# An antibody Fv against a Schaalia DUF3107 protein

The starting design is an antibody Fv sitting over a helix and the following loop of a DUF3107 domain-containing protein from Schaalia. The heavy chain (HC) covers the side of the helix and a neighbouring strand, while the light chain (LC) cups the helix end. All structures and binding outcomes here are in silico predictions, not measurements.

Target sequence: MNITVGLRAVPREITLDVDMTHDDLFHAVDAALQSGVSLRLSDTRGEKFLFPAQSIGYVQVAAQQKHRVGFSIQ

Starting Fv: VH: QVQLQQSGPGLVKPSQTLSLTCAISGDSVSSSKNAWNWIRQSPSRGLEWLGRIYYLLEQFNDYALSVKSRITINPDTSKNQFSLQLNSVTPEDTAVYYCARADLLGGVGLDIWGQGTLVTVSS VL: DIQMTQSPSSLSASVGDRVTITCRASQTINNFLAWYQQKPGKAPKLLIYAANKLESGVPSRFSGSGSGTDFTLTISSLQPEDFATYYCQQSINLPTFGQGTKVEIK

Backbone model:
Amino acid sequence: MNITVGLRAVPREITLDVDMTHDDLFHAVDAALQSGVSLRLSDTRGEKFLFPAQSIGYVQVAAQQKHRVGFSIQ
Amino acid sequence: QVQLQQSGPGLVKPSQTLSLTCAISGDSVSSSKNAWNWIRQSPSRGLEWLGRIYYLLEQFNDYALSVKSRITINPDTSKNQFSLQLNSVTPEDTAVYYCARADLLGGVGLDIWGQGTLVTVSS
Amino acid sequence: DIQMTQSPSSLSASVGDRVTITCRASQTINNFLAWYQQKPGKAPKLLIYAANKLESGVPSRFSGSGSGTDFTLTISSLQPEDFATYYCQQSINLPTFGQGTKVEIK
């Protein structure tokens, strides 16, 4: 699943490929935004990311592309 | 209704490991909705949050920086409990220890507490 | 770690007084602040969460305000059962408590 994390106070977003369900992702995001725990993610390559709760501006899940086969153009 | 019941020894010798257990009823230690915390309180330092365990796909542990090198918090899902282990204790670790729940989704603070356990670290 | 500093350390007040306790964070904590009441020999009791939201079952004379770094707990009309120590707590990443404010009834 391809996601984008928008950060406060930095001009750029961070895009990740994560191995999570939508429900697990939004549950983790809700926990961070409501309780102050850090958002912790692992990408599909095993890289680990930690986003402090106050740094999170938004989280976006990329729309599924049902017709893409392999590496087709947009 | 959720209740937390603490157990463990109240006297520990210096350099040994402090071990406490918190049993959960009415909820699950592996629930993804809550974090399970240990806090201690002494007259000289007041309330100190020590650490927590929670599950978001996998187990995560957070520990206060002051104890991070000595603390471990483990779940026991078969007994619906979580434990505190604090290594290499000194008399400065003498305190009343509490377990407590936090609701991760509600933004609520520590809303349910155990009864407290006085642990004295003395020769 | 984010340090939480409460003022005053202790106070004495009469029944019916308006009591104000402040809490200051060493850096912004947005609204990730809770207030607790603790009576001798008891565990702390949650009063206020998210800076200004009243926990269920807590009397409406308790209120919280503030955001960012400066926060206030107010008891609008002090009652005899409000004799206690009050703690603030921030919950960003690694929670920390203030040192406490002891409220004594004259």
């Amino acid at each position: 699943m391809n996601i984008t994390v928008g950060l406060r106070a930095v001009p750029r977003e961070i895009t990740l490929d994560v191995d999570m369900t939508h429900d697990d992702l939004f549950h983790a995001v809700d926990a961070a935004l409501q309780s102050g725990v850090s958002l912790r993610l692992s990408d599909t390559r095993g890289e680990k990311f930690l986003f402090p709760a106050q740094s999170i501006g938004y989280v976006q899940v990329a729309a599924q592309q049902k017709h893409r086969v392999g590496f087709s153009i947009q | 209704q959720v209740q937390l019941q603490q157990s463990g020894p109240g006297l520990v010798k210096p350099s040994q490991t402090l071990s406490l257990t918190c049993a959960i009823s009415g909820d699950s230690v592996s629930s993804s909705k809550n974090a399970w915390n240990w806090i201690r309180q002494s007259p000289s330092r007041g309330l100190e949050w020590l650490g927590r365990i929670y599950y978001l796909l996998e187990q995560f542990n957070d520990y206060a920086l002051s104890v991070k090198s000595r603390i471990t918090i483990n779940p026991d899902t078969s007994k619906n409990q979580f434990s505190l282990q604090l290594n290499s204790v000194t008399p400065e670790d003498t305190a009343v220890y509490y377990c407590a729940r936090a609701d991760l989704l509600g933004g609520v603070g520590l809303d349910i507490w155990g009864q407290g356990t006085l642990v004295t670290v003395s020769s | 770690d984010i340090q939480m500093t409460q003022s005053p350390s202790s106070l004495s007040a009469s029944v019916g007084d308006r009591v104000t306790i402040t809490c200051r964070a060493s850096q912004t904590i947005n609204n990730f602040l809770a207030w607790y009441q603790q009576k001798p020999g008891k565990a702390p009791k949650l009063l206020i969460y998210a800076a200004n939201k009243l926990e269920s079952g807590v009397p409406s004379r308790f209120s919280g305000s503030g955001s960012g770094t400066d926060f206030t707990l107010t008891i609008s009309s002090l009652q005899p059962e409000d004799f206690a120590t009050y703690y603030c707590q921030q919950s960003i990443n690694l929670p920390t408590f203030g040192q406490g404010t002891k409220v004594e009834i004259k």

Numbering runs sequentially along each chain, and residues without an HC or LC label belong to the target. HC Ser32, HC Leu56 and HC Leu105 gather around His27, HC Tyr54 and HC Leu104 touch Val37, and HC Asp62 forms a salt bridge with Arg40. LC Phe32 lies across Leu33 to Gly36. Each trial is compared with the template, meaning the best design so far.

## The helix end and the loop beyond

Trial 1 combines LC p.Asn30Asp and LC p.Phe32Tyr, which, per the model, probably enhance recognition of the target. LC Asn30 only grazes Gln54, whereas the aspartate hydrogen-bonds to it and makes a salt bridge with Arg8. The tyrosine keeps a ring against the helix end and adds a hydrogen bond to the Leu33 backbone, plausibly because carbonyls there lack helical partners. Either mutation could explain the gain, and both enter the template.

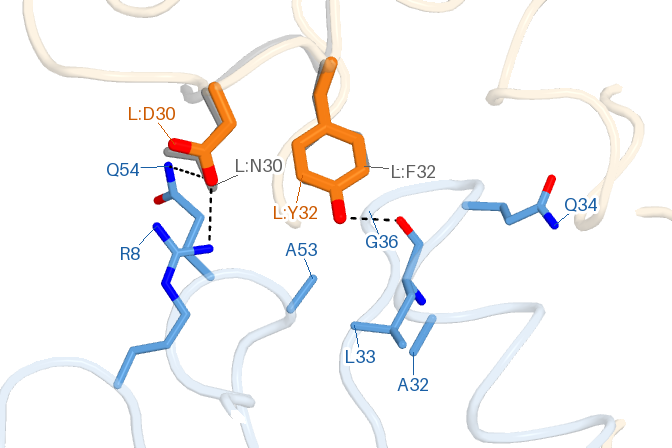
LC p.Asn30Asp and LC p.Phe32Tyr near Arg8, Leu33 and Gln54, with old side chains gray, new ones orange and target residues blue. In every panel, a dashed line is a polar contact in that particular model; some don't hold up in repeat predictions, and the text doesn't count them.

Trial 2 is HC p.Tyr54Gln, and the thing to know is that it greatly weakens the predicted interaction. The tyrosine rests on Val37, and with glutamine the model cannot place the Fv reliably. A flexible amide is presumably a poor substitute for a broad ring against valine.

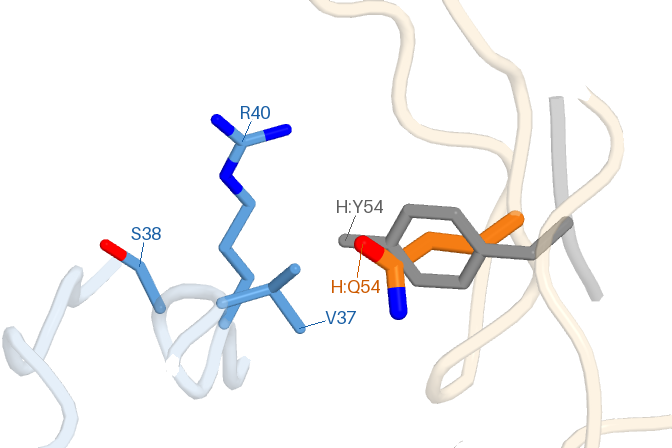
HC p.Tyr54Gln beside Val37, Ser38 and Arg40.

In trial 3, as a result of LC p.Asp30Asn, LC p.Tyr32Phe and LC p.Ser91Asn, predicted affinity decreases. The reversions remove the charge facing Arg8 and the hydroxyl facing Leu33, while the third mutation replaces a serine bonded to the Ser35 backbone. No dependable pose emerges, and the blame cannot be divided.

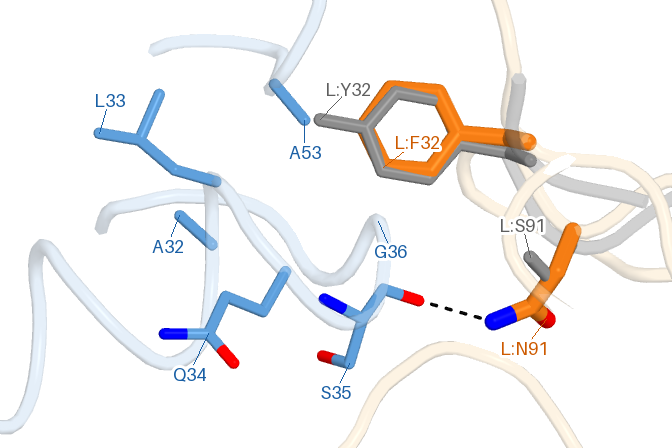
LC p.Tyr32Phe and LC p.Ser91Asn by the stretch from Ala32 to Gly36.

## Around His27 and Met20

Trial 4, with HC p.Ser32Gln, HC p.Leu57Phe and LC p.Thr28Asn, yields a binder expected to grip far less firmly than the template. The original residues contact His27, Met20 with Asp24, and Gln54, respectively. The larger HC side chains may crowd the surface, but the docking is too uncertain to tell.

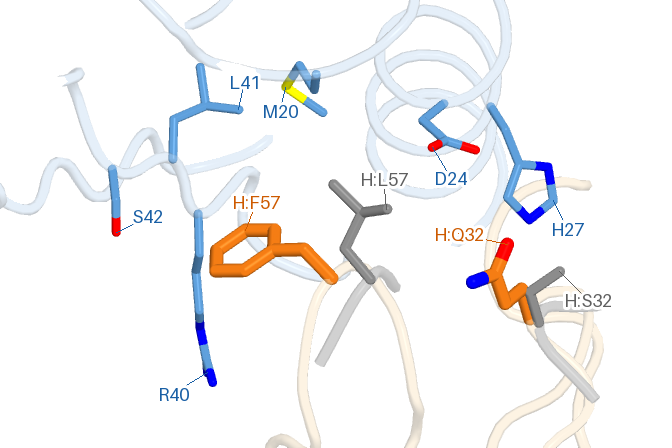
HC p.Ser32Gln and HC p.Leu57Phe, overlaid on the template's pose, near Met20, Asp24 and His27.

Following HC p.Ser32Asn in trial 5, the modelled complex is more stable. The backbone hydrogen bond to His27 stays, while the serine's other hydrogen bond gives way to packing against the histidine. A short amide perhaps covers the ring better than a hydroxyl can. This becomes the template.

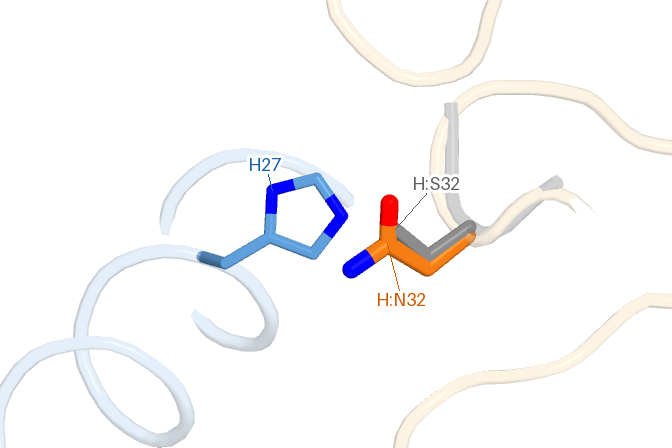
HC p.Ser32Asn next to His27.

Trial 6 brings HC p.Tyr54Arg, HC p.Leu57Asp and LC p.Tyr32Phe, which, per the model, probably impair recognition severely. There is no trustworthy pose. Arginine near Arg40 and aspartate near Asp24 could each meet repulsion, and the hydroxyl that bonds to Leu33 is gone too.

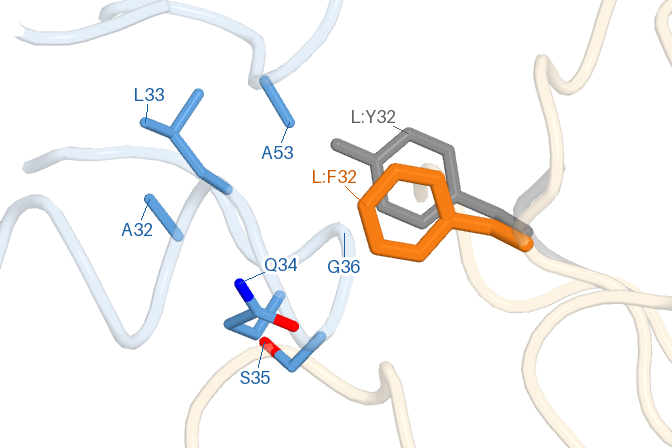
LC p.Tyr32Phe, overlaid on the template's pose, beside Leu33, Ser35 and Gly36.

Trial 7 is HC p.Leu105Ile, and the upshot is a stronger predicted interaction. Leucine touches His27, Asp30 and Ala31, while isoleucine keeps only His27 and Ala31, and some neighbouring packing disappears as well. The contacts do not explain the gain, but isoleucine is carried forward.

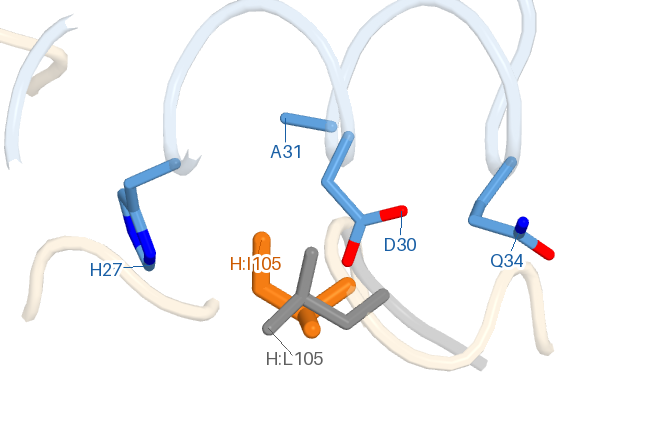
HC p.Leu105Ile against His27, Asp30 and Ala31.

As a result of HC p.Leu57Asn in trial 8, predicted affinity holds about level. Asparagine still touches Met20 and gives up Asp24, suggesting that this position does not need a hydrophobic side chain. The template keeps leucine.

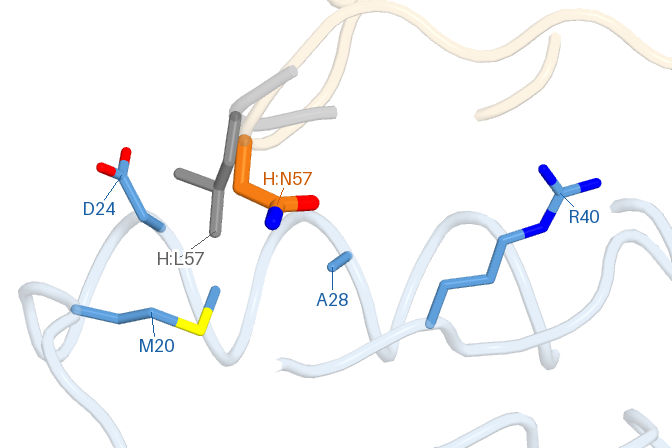
HC p.Leu57Asn near Met20 and Asp24.

## Ser35, the loop and their surroundings

Trial 9, LC p.Asn93Glu, yields a binder predicted to hold the target far less firmly. The asparagine pairs backbone to backbone with Gly36 and hydrogen-bonds to Ser38, while the glutamate variant has no reliable placement. In this template, a longer, charged side chain may disturb that pairing.

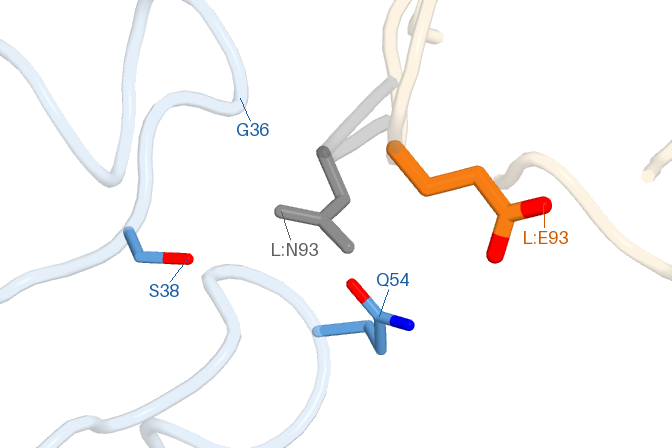
LC p.Asn93Glu beside Gly36, Ser38 and Gln54.

Following HC p.Leu57Asn, HC p.Val108Ala and LC p.Ser91Leu in trial 10, the computed complex is more stable. HC Asn57 again touches Met20. HC Ala108 settles against Ser35, where the valine has no steady contact, so a smaller residue may allow a closer approach. LC Leu91 gives up the serine's bond to the Ser35 backbone and only brushes the target, while HC Tyr54 regains a hydrogen bond to Arg40 seen in the starting design.

Since the asparagine alone is neutral, the benefit likely involves the other mutations. All three join the template.

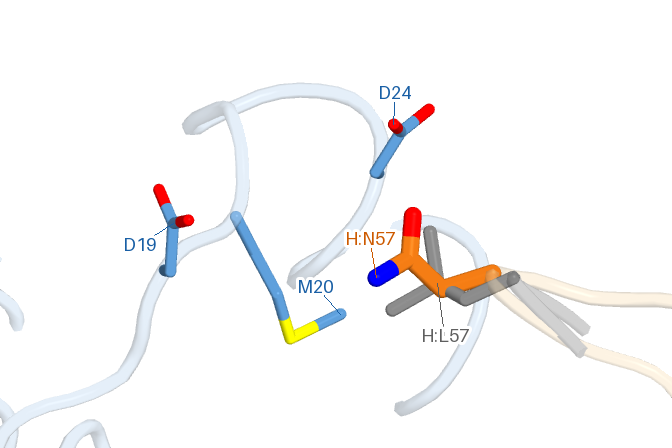
HC p.Leu57Asn near Asp19, Met20 and Asp24.

Trial 11 makes HC p.Leu56Arg, HC p.Asn57Asp and LC p.Asp30Gly, which, per the model, probably do major harm to recognition. No convincing pose remains. Arginine replaces a leucine suited to the nonpolar patch of Ala28 and Ala31, aspartate lands in an acidic neighbourhood, and glycine cannot pair with Arg8. Any of these could contribute.

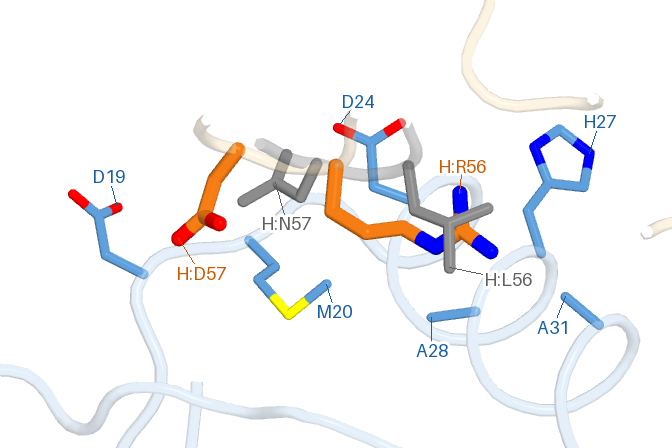
HC p.Leu56Arg and HC p.Asn57Asp near Met20, Asp24, Ala28 and Ala31.

Trial 12 combines HC p.Ala102Leu, LC p.Ile29Val and LC p.Ile92Ala, and the thing to know is that they strengthen the predicted interaction. HC Leu102 reaches Ser35, which the alanine does not steadily touch. Both smaller LC residues ease away from Gln54, and the hydrogen bonds to it from LC Thr28 and LC Asp30 disappear.

Meanwhile, HC Arg52 and HC Leu104 pick up Val37, and HC Ala108 pairs backbone to backbone with Gln34. The Fv seems to trade contact at Gln54 for a snugger seat on the helix end, though no mutation is isolated. The whole set is kept.

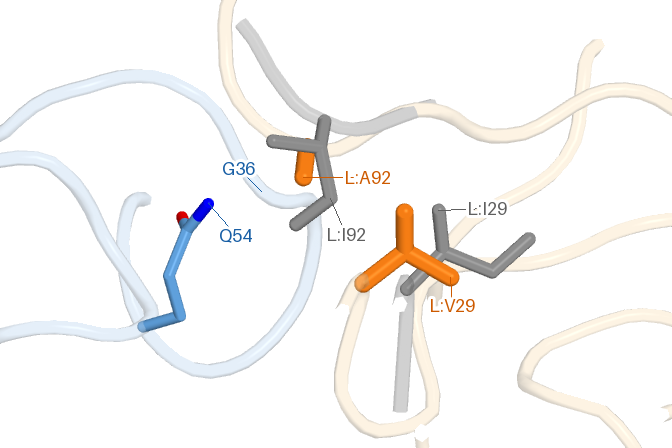
LC p.Ile92Ala and LC p.Ile29Val near Gly36 and Gln54.

## CDR-H3 along the helix

In trial 13, as a result of HC p.Tyr54Ser, HC p.Ile105Asp and LC p.Thr28Leu, predicted affinity falls. Serine loses the tyrosine's contacts with Val37 and Arg40. Aspartate swaps packing along the helix for a hydrogen bond to His27, bringing a negative charge near the target's Asp30.

LC Leu28 makes a backbone bond to Gln54, and HC Glu58 finds Ser42 and Lys48. Apparently such polar additions cannot make up for the lost packing, and the template stands.

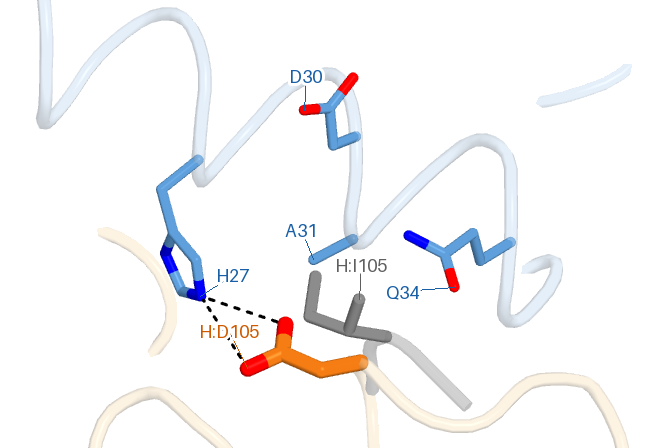
HC p.Ile105Asp beside His27, Asp30 and Ala31.

Trial 14, HC p.Ile105Leu with LC p.Asn31Ser, yields a binder expected to grip about as firmly as the template. Leucine covers His27, Asp30 and Ala31, just as isoleucine now does, and neither residue at LC position 31 steadily touches the target. Neither mutation is adopted.

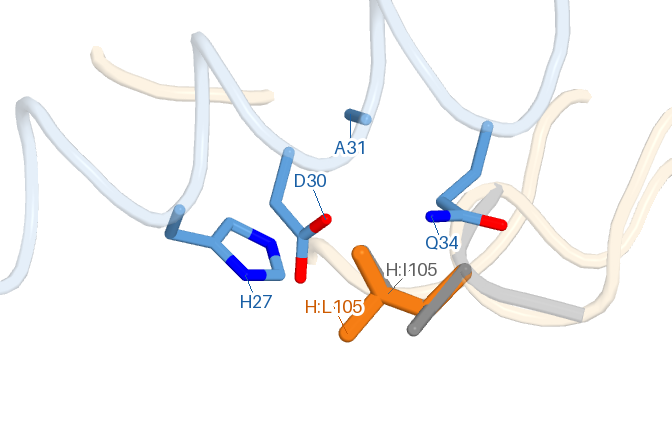
HC p.Ile105Leu against His27, Asp30 and Ala31.

Following HC p.Ile105Leu alone in trial 15, the modelled complex is about equally stable. Its contacts on the helix are unchanged, so isoleucine's earlier advantage seems to depend on the surrounding residues. The template is unchanged.

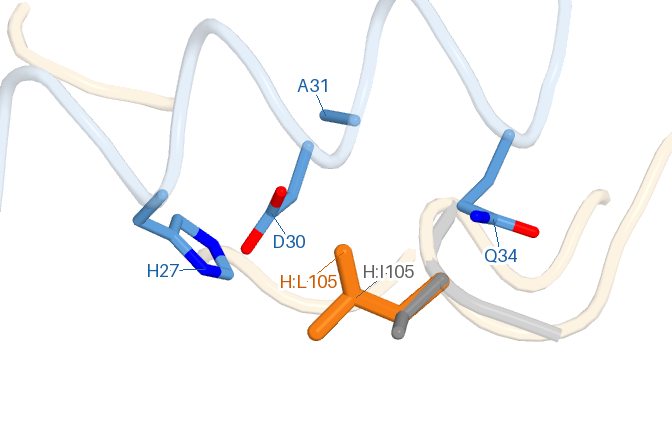
HC p.Ile105Leu with His27, Asp30, Ala31 and Gln34.

Trial 16 pairs HC p.Leu104Asp with HC p.Ala108Val, and per the model they probably impair recognition badly. The Fv no longer docks convincingly. A carboxylate is a poor partner for Val37, and valine might obstruct the close backbone pairing with Gln34. Earlier templates tolerate that valine, which makes the aspartate the likelier cause.

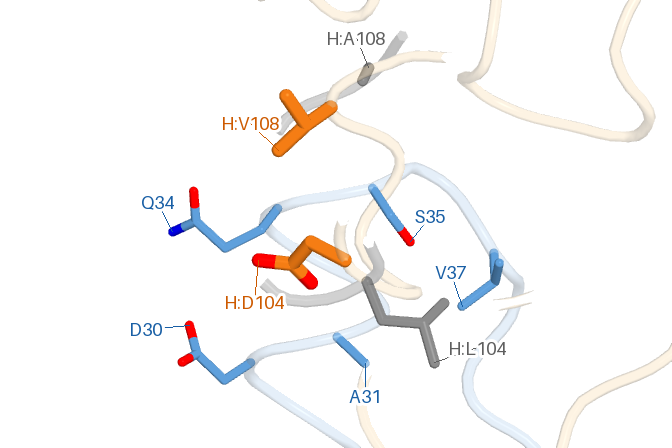
HC p.Leu104Asp and HC p.Ala108Val, overlaid on the template's pose, near Gln34, Ser35 and Val37.

Trial 17 combines HC p.Ile105Leu and LC p.Asn93Glu, which turn out to leave the predicted interaction essentially alone. Leucine packs as before. Glutamate loses the bond to Ser38 but keeps the backbone pairing with Gly36 and touches Pro52. Its heavy cost in trial 9 therefore appears to depend on context, with the pairing perhaps mattering more than the side chain. The template is retained.

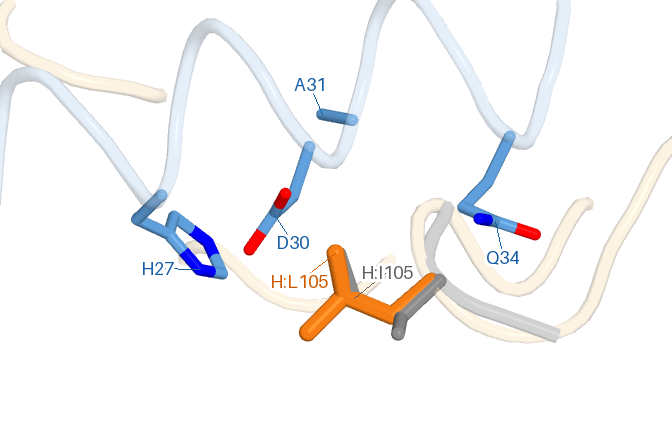
HC p.Ile105Leu alongside His27, Asp30 and Ala31.

## What the target wants

The best design is the one from trial 12, with a confidently modelled interface and much better predicted binding than the start.

Final Fv: VH: QVQLQQSGPGLVKPSQTLSLTCAISGDSVSSNKNAWNWIRQSPSRGLEWLGRIYYLNEQFNDYALSVKSRITINPDTSKNQFSLQLNSVTPEDTAVYYCARLDLIGGAGLDIWGQGTLVTVSS VL: DIQMTQSPSSLSASVGDRVTITCRASQTVDNYLAWYQQKPGKAPKLLIYAANKLESGVPSRFSGSGSGTDFTLTISSLQPEDFATYYCQQLANLPTFGQGTKVEIK

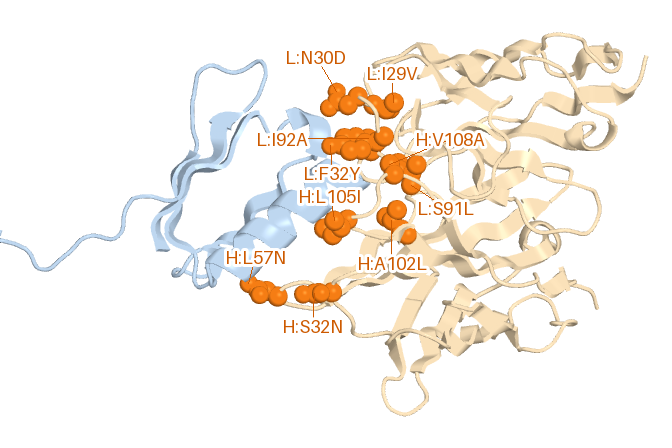
The final complex, target pale blue and binder pale orange, with side chains that differ from the start as orange spheres.

The predictions favor nonpolar cover over the helix and Val37: leucine at HC 56 and HC 104, isoleucine or leucine at HC 105, and tyrosine at HC 54. Asparagine at HC 32 suits His27. Around Ser35, the favored design combines a small residue at HC 108 with leucine at HC 102, although each arrives with other mutations.

The favored polar contacts are LC Asp30 with Arg8, HC Asp62 with Arg40, the LC Tyr32 hydroxyl with the Leu33 backbone, and backbone pairing at Gln34 and Gly36. Asparagine is the safer choice at LC 93, while HC 57 accepts leucine or asparagine, and hydrogen bonds to Gln54 look expendable.

Avoid replacing HC Tyr54 with the polar or charged residues tried here. Be wary, too, of charge at HC 56, 57, 104 or 105: every variant introducing it has weaker predicted binding, though always alongside other mutations.